Biochemist: The target is a PadR N-terminal domain-containing transcription regulator from Micrococcales.

Target sequence: MTSIVLGMQDYEFHGALLKDWEAVYRQGLLTFWTFTVIRERGGDVSQIRQWIAESTEGTYNPAEQTLYRQLRRHLDVGLVELRKVPGAGGPPKNEFQLTDSGSALLTQFAQRNIRLFDQPSVRHLLEEGSA

Starting minibinder: SADQNIANMLYIFGGDSVSKETARALLDLAKEALDKGLSEEEARKAVERIAKKHGISRSKAAVLYLLARQNLQEERAAAQ

Folding the sequences together gives this model.
Amino acid sequence: MTSIVLGMQDYEFHGALLKDWEAVYRQGLLTFWTFTVIRERGGDVSQIRQWIAESTEGTYNPAEQTLYRQLRRHLDVGLVELRKVPGAGGPPKNEFQLTDSGSALLTQFAQRNIRLFDQPSVRHLLEEGSA
Amino acid sequence: SADQNIANMLYIFGGDSVSKETARALLDLAKEALDKGLSEEEARKAVERIAKKHGISRSKAAVLYLLARQNLQEERAAAQ
């Protein structure tokens, strides 16, 4: 733990620190899964939510409003884009799609933060908890 | 750029309470801390000041500052 964290030693701050660390961590993983499910094809917010929930077996299942706000933030910084696609028998619809910048971020994040879980000690741990 | 990518990451991972301005401020602090070798106390005070000014908790500001600092260190190491 860094010196700045140690210098903020009070019980209320330590509880808040854990909570906010977990929130940032979960937001990072939500972004990872969001980008992962739209890597191959774009979708609207309802489709993306469904794909995230299916891919994570319900572990991540944000409300559509929450996911939409996050997608808008990704759009705002150029990690995703809206593209008009043909509607199925109806008018064209807008889909969120991963930009080149978003794809690069996804790849770097996975290589630096997700790949480390692909090792024997972690795999063994997960298998021990299996029942 | 690397700096902008880190600022974007703070903005995205910080959630709804973190504005682009807040993300930039925390990135700029992390840069200053590494470039000038800020003491622990100087960095702590600056994090608290940013948290107060931008209306986010001290703990969230601390987490995001540490994230920015770590990513800057890794980017600088990779560039060596």
């Amino acid at each position: 733990m860094t010196s700045i964290v140690l210098g903020m030693q009070d019980y209320e701050f330590h509880g808040a620190l854990l909570k906010d660390w977990e929130a940032v961590y979960r937001q990072g993983l939500l972004t990872f899964w969001t980008f992962t499910v739209i890597r191959e094809r774009g979708g609207d917010v309802s489709q993306i939510r469904q794909w995230i929930a299916e891919s994570t077996e319900g572990t991540y299942n944000p409300a559509e409003q929450t996911l939409y706000r996050q997608l808008r933030r990704h759009l705002d910084v150029g990690l995703v884009e809206l593209r008009k696609v043909p509607g199925a028998g109806g008018p064209p619809k807008n889909e969120f799609q991963l930009t080149d910048s978003g794809s690069a971020l996804l790849t770097q994040f996975a290589q630096r933060n997700i790949r480390l879980f692909d090792q024997p000690s972690v795999r063994h741990l997960l298998e021990e908890g299996s029942a | 750029s690397a700096d902008q990518n880190i600022a974007n990451m703070l903005y995205i991972f910080g959630g709804d309470s973190v504005s682009k301005e807040t993300a930039r401020a925390l990135l700029d602090l992390a840069k200053e801390a590494l470039d000038k070798g800020l003491s622990e106390e100087e960095a702590r005070k600056a994090v608290e000041r940013i948290a107060k000014k931008h209306g986010i908790s001290r703990s969230k500001a601390a987490v995001l500052y540490l994230l920015a600092r770590q990513n800057l260190q890794e980017e600088r190491a990779a560039a060596q």

Structural biologist: All structures and outcomes here are computed, not measured, with each effect judged by comparing predicted interfaces.

Biochemist: The first step is K60Y, V63W and Y65E in binder helix 4. K60 contacts target D20, V63 packs against target D20, W21 and V24, and Y65 against target I4. What happens?

Structural biologist: Predicted binding is weaker, and no reliable pose emerges. Tryptophan may be too bulky for the valine's place, though any of the changes could be responsible.

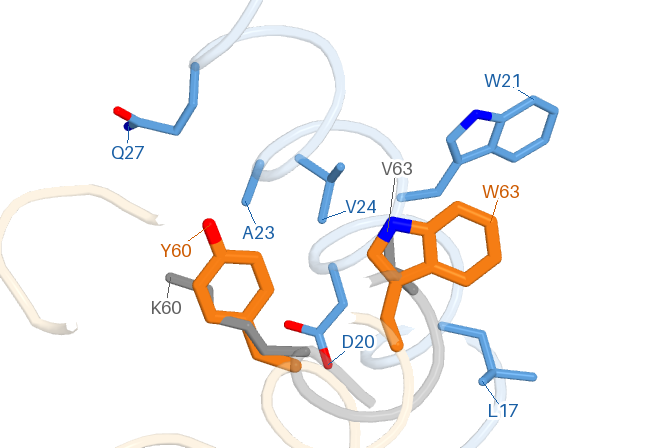
V63W and K60Y near target D20, W21 and V24, with old side chains gray, new ones orange and target residues blue. Only one of the repeated predictions is pictured each time, with dashes for its possible hydrogen bonds; a bond that most other predictions lack is treated as absent in the text.

Biochemist: What about Y11G with D16W? Binder Y11 lies against target R73 and V77 and hydrogen-bonds to D76, while loop residue D16 bonds with target R69 and Q70.

Structural biologist: That is a far poorer predicted binder, with no dependable placement. Removing an aromatic ring and a salt-bridging charge together probably strips away too much.

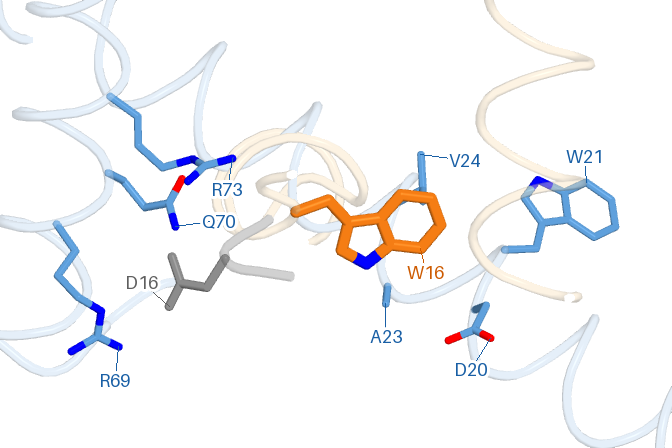
D16W, overlaid on the earlier pose, near target R69, Q70 and R73.

Biochemist: And F13Y with E74L? Binder F13, in helix 1, rests on target G28, T31 and F109; binder E74 forms a salt bridge with target R112.

Structural biologist: The calculation strongly favors this pair, and it becomes the best design so far. Y13 keeps the ring's contacts, L74 packs against R112, and binder I12 now reaches target L79. Leucine may suit arginine's hydrocarbon stretch, but neither change is isolated.

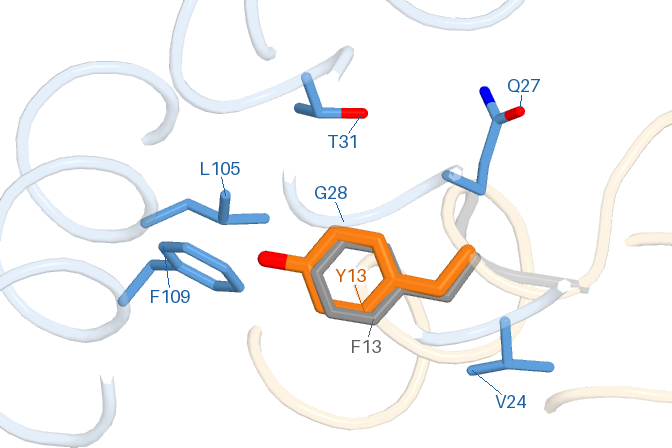
F13Y beside target G28, T31 and F109.

Biochemist: From there, I12D and S59Y? Binder I12 nestles among target T31, R73, H74, V77 and L79. S59 meets target F13, A16 and L17 and hydrogen-bonds to D20.

Structural biologist: It is far inferior by the score, and the pose is uncertain. Burying a charge at 12 is likely costly, and tyrosine may crowd the serine's site.

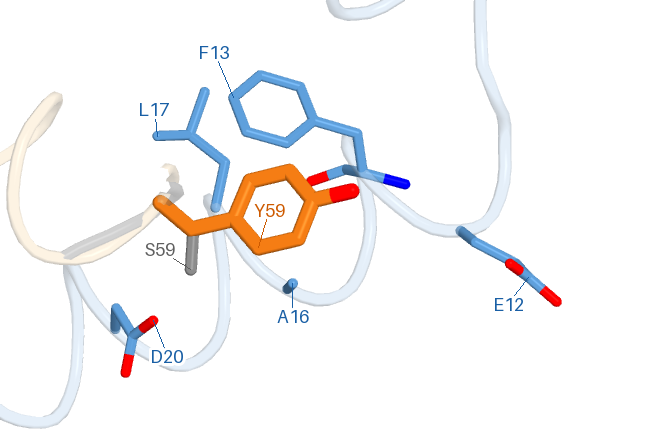
S59Y, overlaid on the earlier pose, near target F13, A16, L17 and D20.

Biochemist: How do Y13L and G15E fare? Binder Y13 covers target G28, T31 and F109, and G15's backbone bonds to target R73.

Structural biologist: Predicted binding is much weaker. L13 shifts to target V24 and Q27, and binder I12 loses T31 and V77. E15 retains the backbone bond and touches Q27. Leucine seemingly cannot stand in for the ring, although replacing a flexible loop glycine may also hurt.

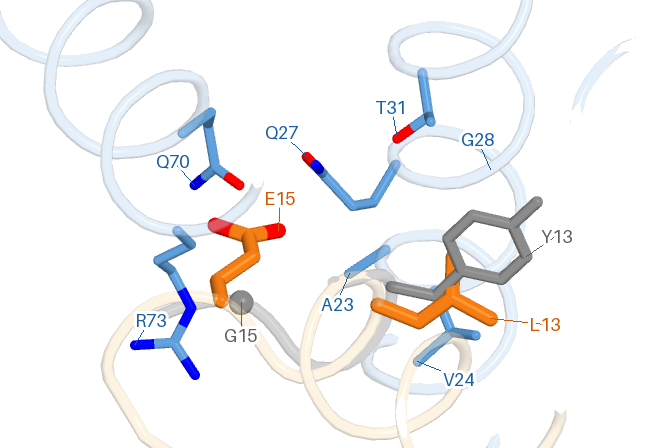
Y13L and G15E with target V24, Q27, G28, T31 and R73.

Biochemist: Take D16S, V18N and L66I. Binder D16 pairs with target R69 and R73, V18's backbone bonds to R73, and L66 grazes target T2 and I4.

Structural biologist: The calculation disfavors them. N18 keeps the backbone bond and I66 meets target W21, but S16 only brushes R73. The lost salt bridges are a plausible cause, along with binder Y11's lost bond to target D76.

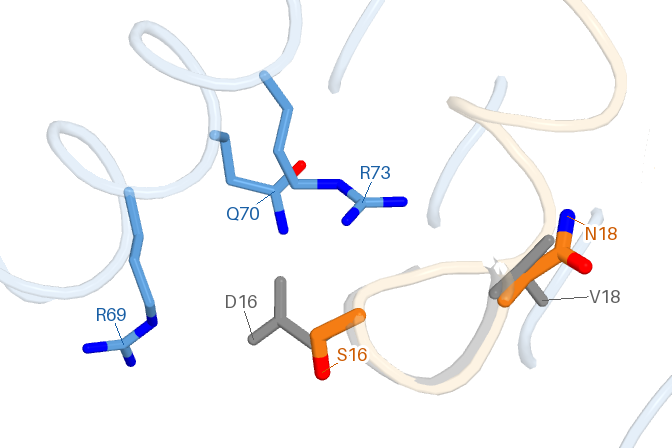
D16S and V18N near target R69, Q70 and R73.

Biochemist: What of Y13F, E40D and S59T? Binder Y13 sits on target G28, T31 and F109, E40 on target S3, and S59 beside target F13, A16, L17 and D20.

Structural biologist: This is a poorer predicted binder. Positions 13 and 59 keep their partners, D40 moves to target V5, and binder K60 loses target V24. The tyrosine hydroxyl might matter, but such similar contacts leave the result unexplained.

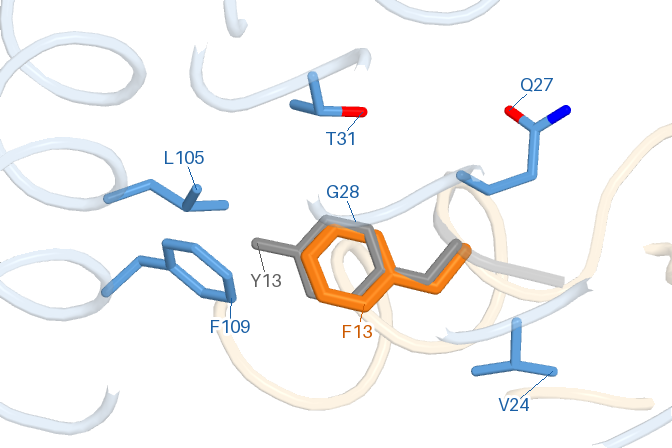
Y13F beside target G28, T31 and F109.

Biochemist: Next, E75N and A78E in helix 4. Binder E75 bonds with target Q108 and R112, whereas A78 has no lasting contact.

Structural biologist: Predicted binding is stronger, so both carry forward. N75 hydrogen-bonds to R112, and E78 takes over the salt bridge. With L74, they offer that arginine packing, a neutral partner and a charge, which may suit it better.

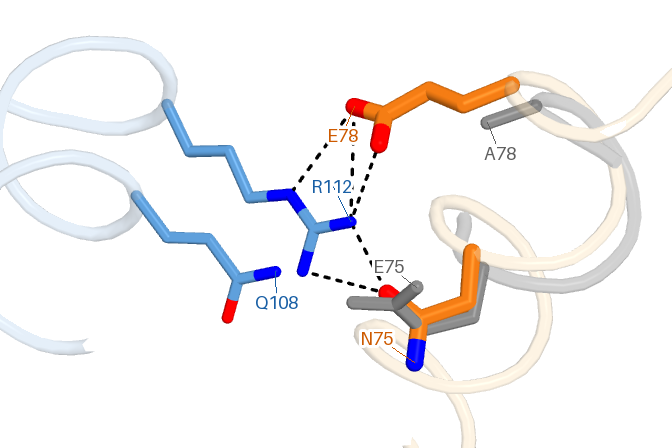
E75N and A78E with target Q108 and R112.

Biochemist: And A43I with K60L? Binder A43, in helix 3, makes no consistent contact. K60 touches target D20 and V24, with a backbone bond to D20.

Structural biologist: The score is essentially unchanged, so neither is adopted. I43 skims target I4, and L60 loses V24 but keeps the backbone bond, which needs no lysine.

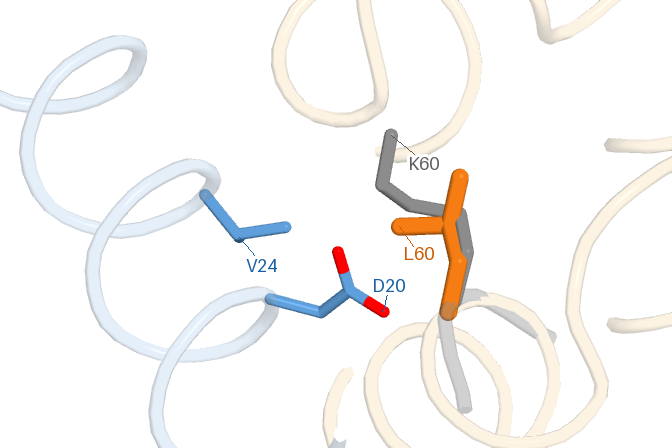
K60L beside target D20 and V24.

Biochemist: What about Y11F, Y13H and S57K? Binder Y11 hydrogen-bonds to target D76, Y13 lies on target G28, T31 and F109, and loop residue S57 bonds to target D20.

Structural biologist: The variant is inferior by the score. F11 still packs but loses the D76 bond, and H13 loses T31. Those losses may outweigh K57's new salt bridge with D20.

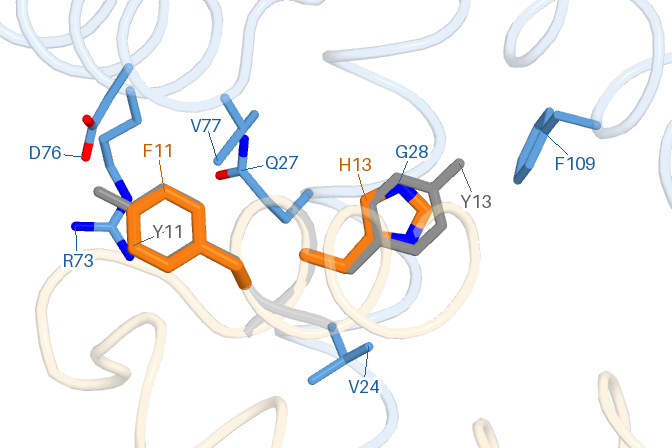
Y13H and Y11F with target G28, R73, D76, V77 and F109.

Biochemist: Now K52E, K60L and N75E. Binder K52 has no regular partner, K60 contacts target D20 and V24, and N75 bonds to target R112.

Structural biologist: These are disfavored by the calculation. E52 stays uninvolved, L60 again loses V24, and E75 regains its bonds to target Q108 and R112. Perhaps a second acid beside binder E78 is unhelpful, but the contacts give no clear explanation.

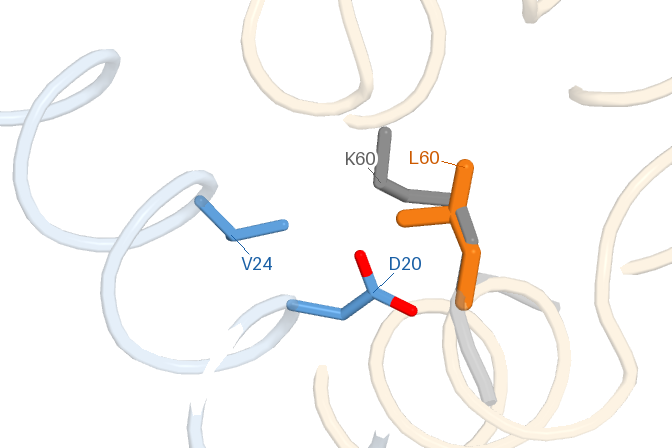
K60L next to target D20 and V24.

Biochemist: How about M9R and Y13V in helix 1? Binder M9 just reaches target Q108, and Y13 spans target G28, T31 and F109.

Structural biologist: The result is a much poorer predicted binder. R9 meets F109, but V13 shifts to target V24 and Q27, as leucine did, and binder I12 loses target V77 and L79. The ring probably helps seat its neighbor too.

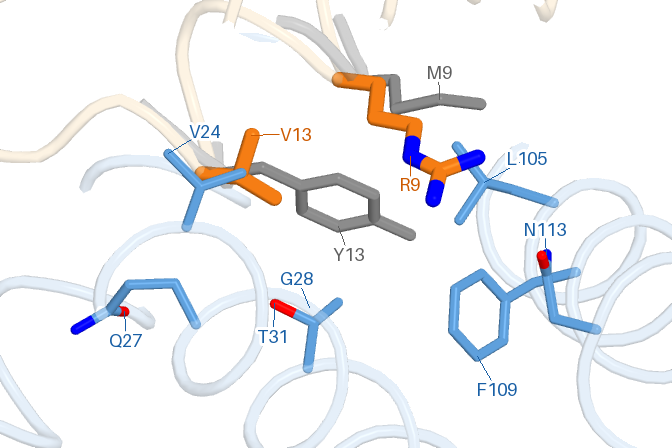
Y13V and M9R with target V24, Q27, G28, T31 and F109.

Biochemist: Then N5L, A43I and K60L? Binder N5 and A43 lack stable contacts, and K60 lies against target D20 and V24.

Structural biologist: This is superior by the score and becomes the best design so far. L5 packs against target A104 and L105, and binder N8 gains a bond to target V77's backbone. I43 makes no steady contact, and L60 keeps D20. Since A43I and K60L together were neutral, the gain points to N5L, likely through covering that hydrophobic patch.

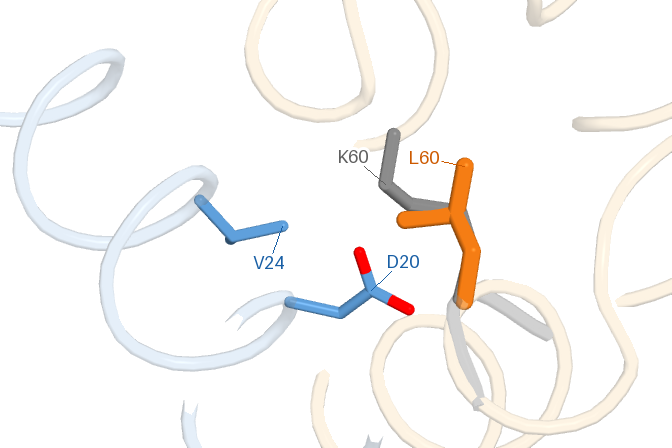
K60L alongside target D20 and V24.

Biochemist: On that design, what do Y11D and N75R do? Binder Y11 engages target R73, D76 and V77, and N75 bonds to target R112.

Structural biologist: Predicted binding falls sharply, leaving no trustworthy pose. Like charges may repel at both sites, D11 near D76 and R75 near R112, and the ring at 11 is gone.

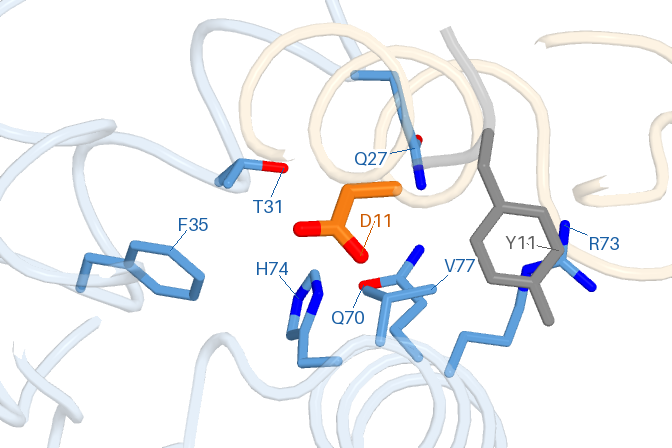
Y11D, overlaid on the earlier pose, near target R73, H74 and V77.

Biochemist: And I12N, Y13A and D16W? Binder I12 contacts target R73, H74, V77 and L79; Y13 contacts target G28, T31 and F109; D16 pairs with target R69 and R73.

Structural biologist: The calculation heavily disfavors them and cannot place the binder reliably. Presumably too much hydrophobic packing and charge pairing disappear at once.

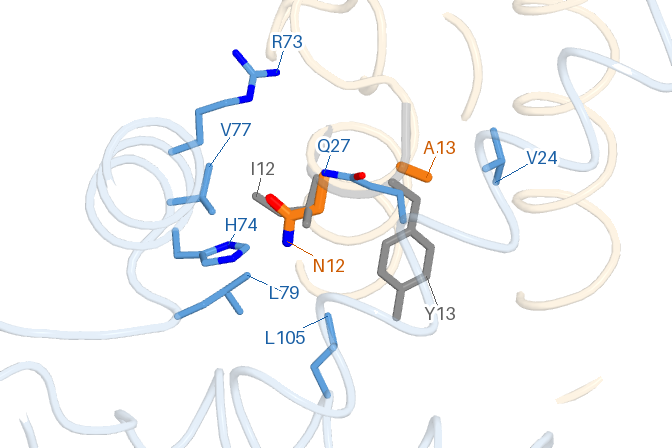
I12N and Y13A, overlaid on the earlier pose, near target V24, R73, H74, V77 and L79.

Biochemist: What about L5R, N8Q and I12M? Binder L5 covers target A104 and L105, N8 bonds to target V77's backbone, and I12 sits among target R73, H74, V77 and L79.

Structural biologist: It is far inferior by the score, with no settled pose. Arginine likely suits the hydrophobic patch poorly, and the longer side chains at 8 and 12 may disturb the fit.

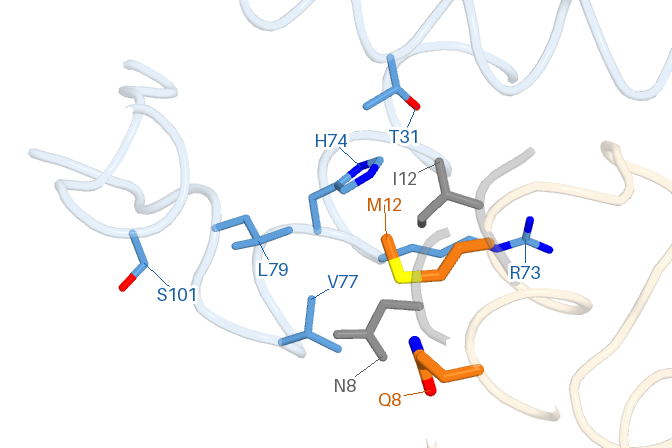
I12M and N8Q near target R73, H74, V77 and L79.

Biochemist: Which design is best overall?

Structural biologist: The one carrying N5L, F13Y, A43I, K60L, E74L, E75N and A78E. Its interface is confidently modelled, and its predicted binding is far stronger than the starting design's.

Final sequence: SADQLIANMLYIYGGDSVSKETARALLDLAKEALDKGLSEEEIRKAVERIAKKHGISRSLAAVLYLLARQNLQLNRAEAQ

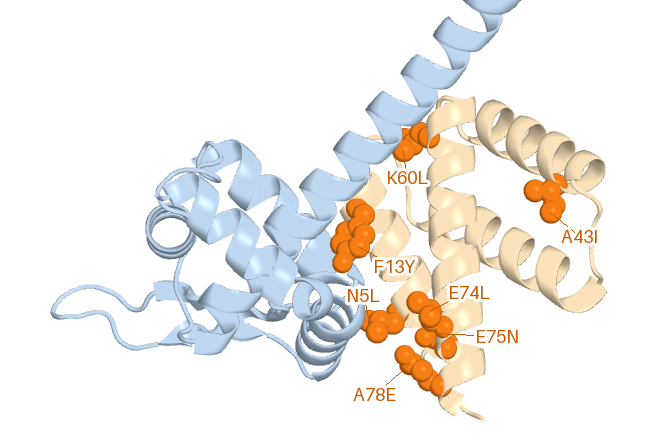
The final complex, with the target pale blue, the binder pale orange and side chains that differ from the start as orange spheres.

Biochemist: So what does this target want from a binder?

Structural biologist: The predictions favor a largely hydrophobic face on binder helix 1: leucine at 5 against target A104 and L105, tyrosine at 11 by target R73, D76 and V77, isoleucine at 12 among target H74, V77 and L79, and an aromatic ring, preferably tyrosine, at 13 over target G28, T31 and F109. In the following loop, they favor aspartate at 16 facing target R69 and R73.

On helix 4, they favor compact residues, serine at 59 and valine at 63, near target D20, while 60 accepts lysine or leucine. Binder L74, N75 and E78 suit target R112.

They disfavor losing the rings at 11 or 13, polar residues at 12, bulk at 59 or 63, removing the acid at 16, and arginine at 5 or 75. Because the changes came in groups, most of these single-position preferences remain inferences.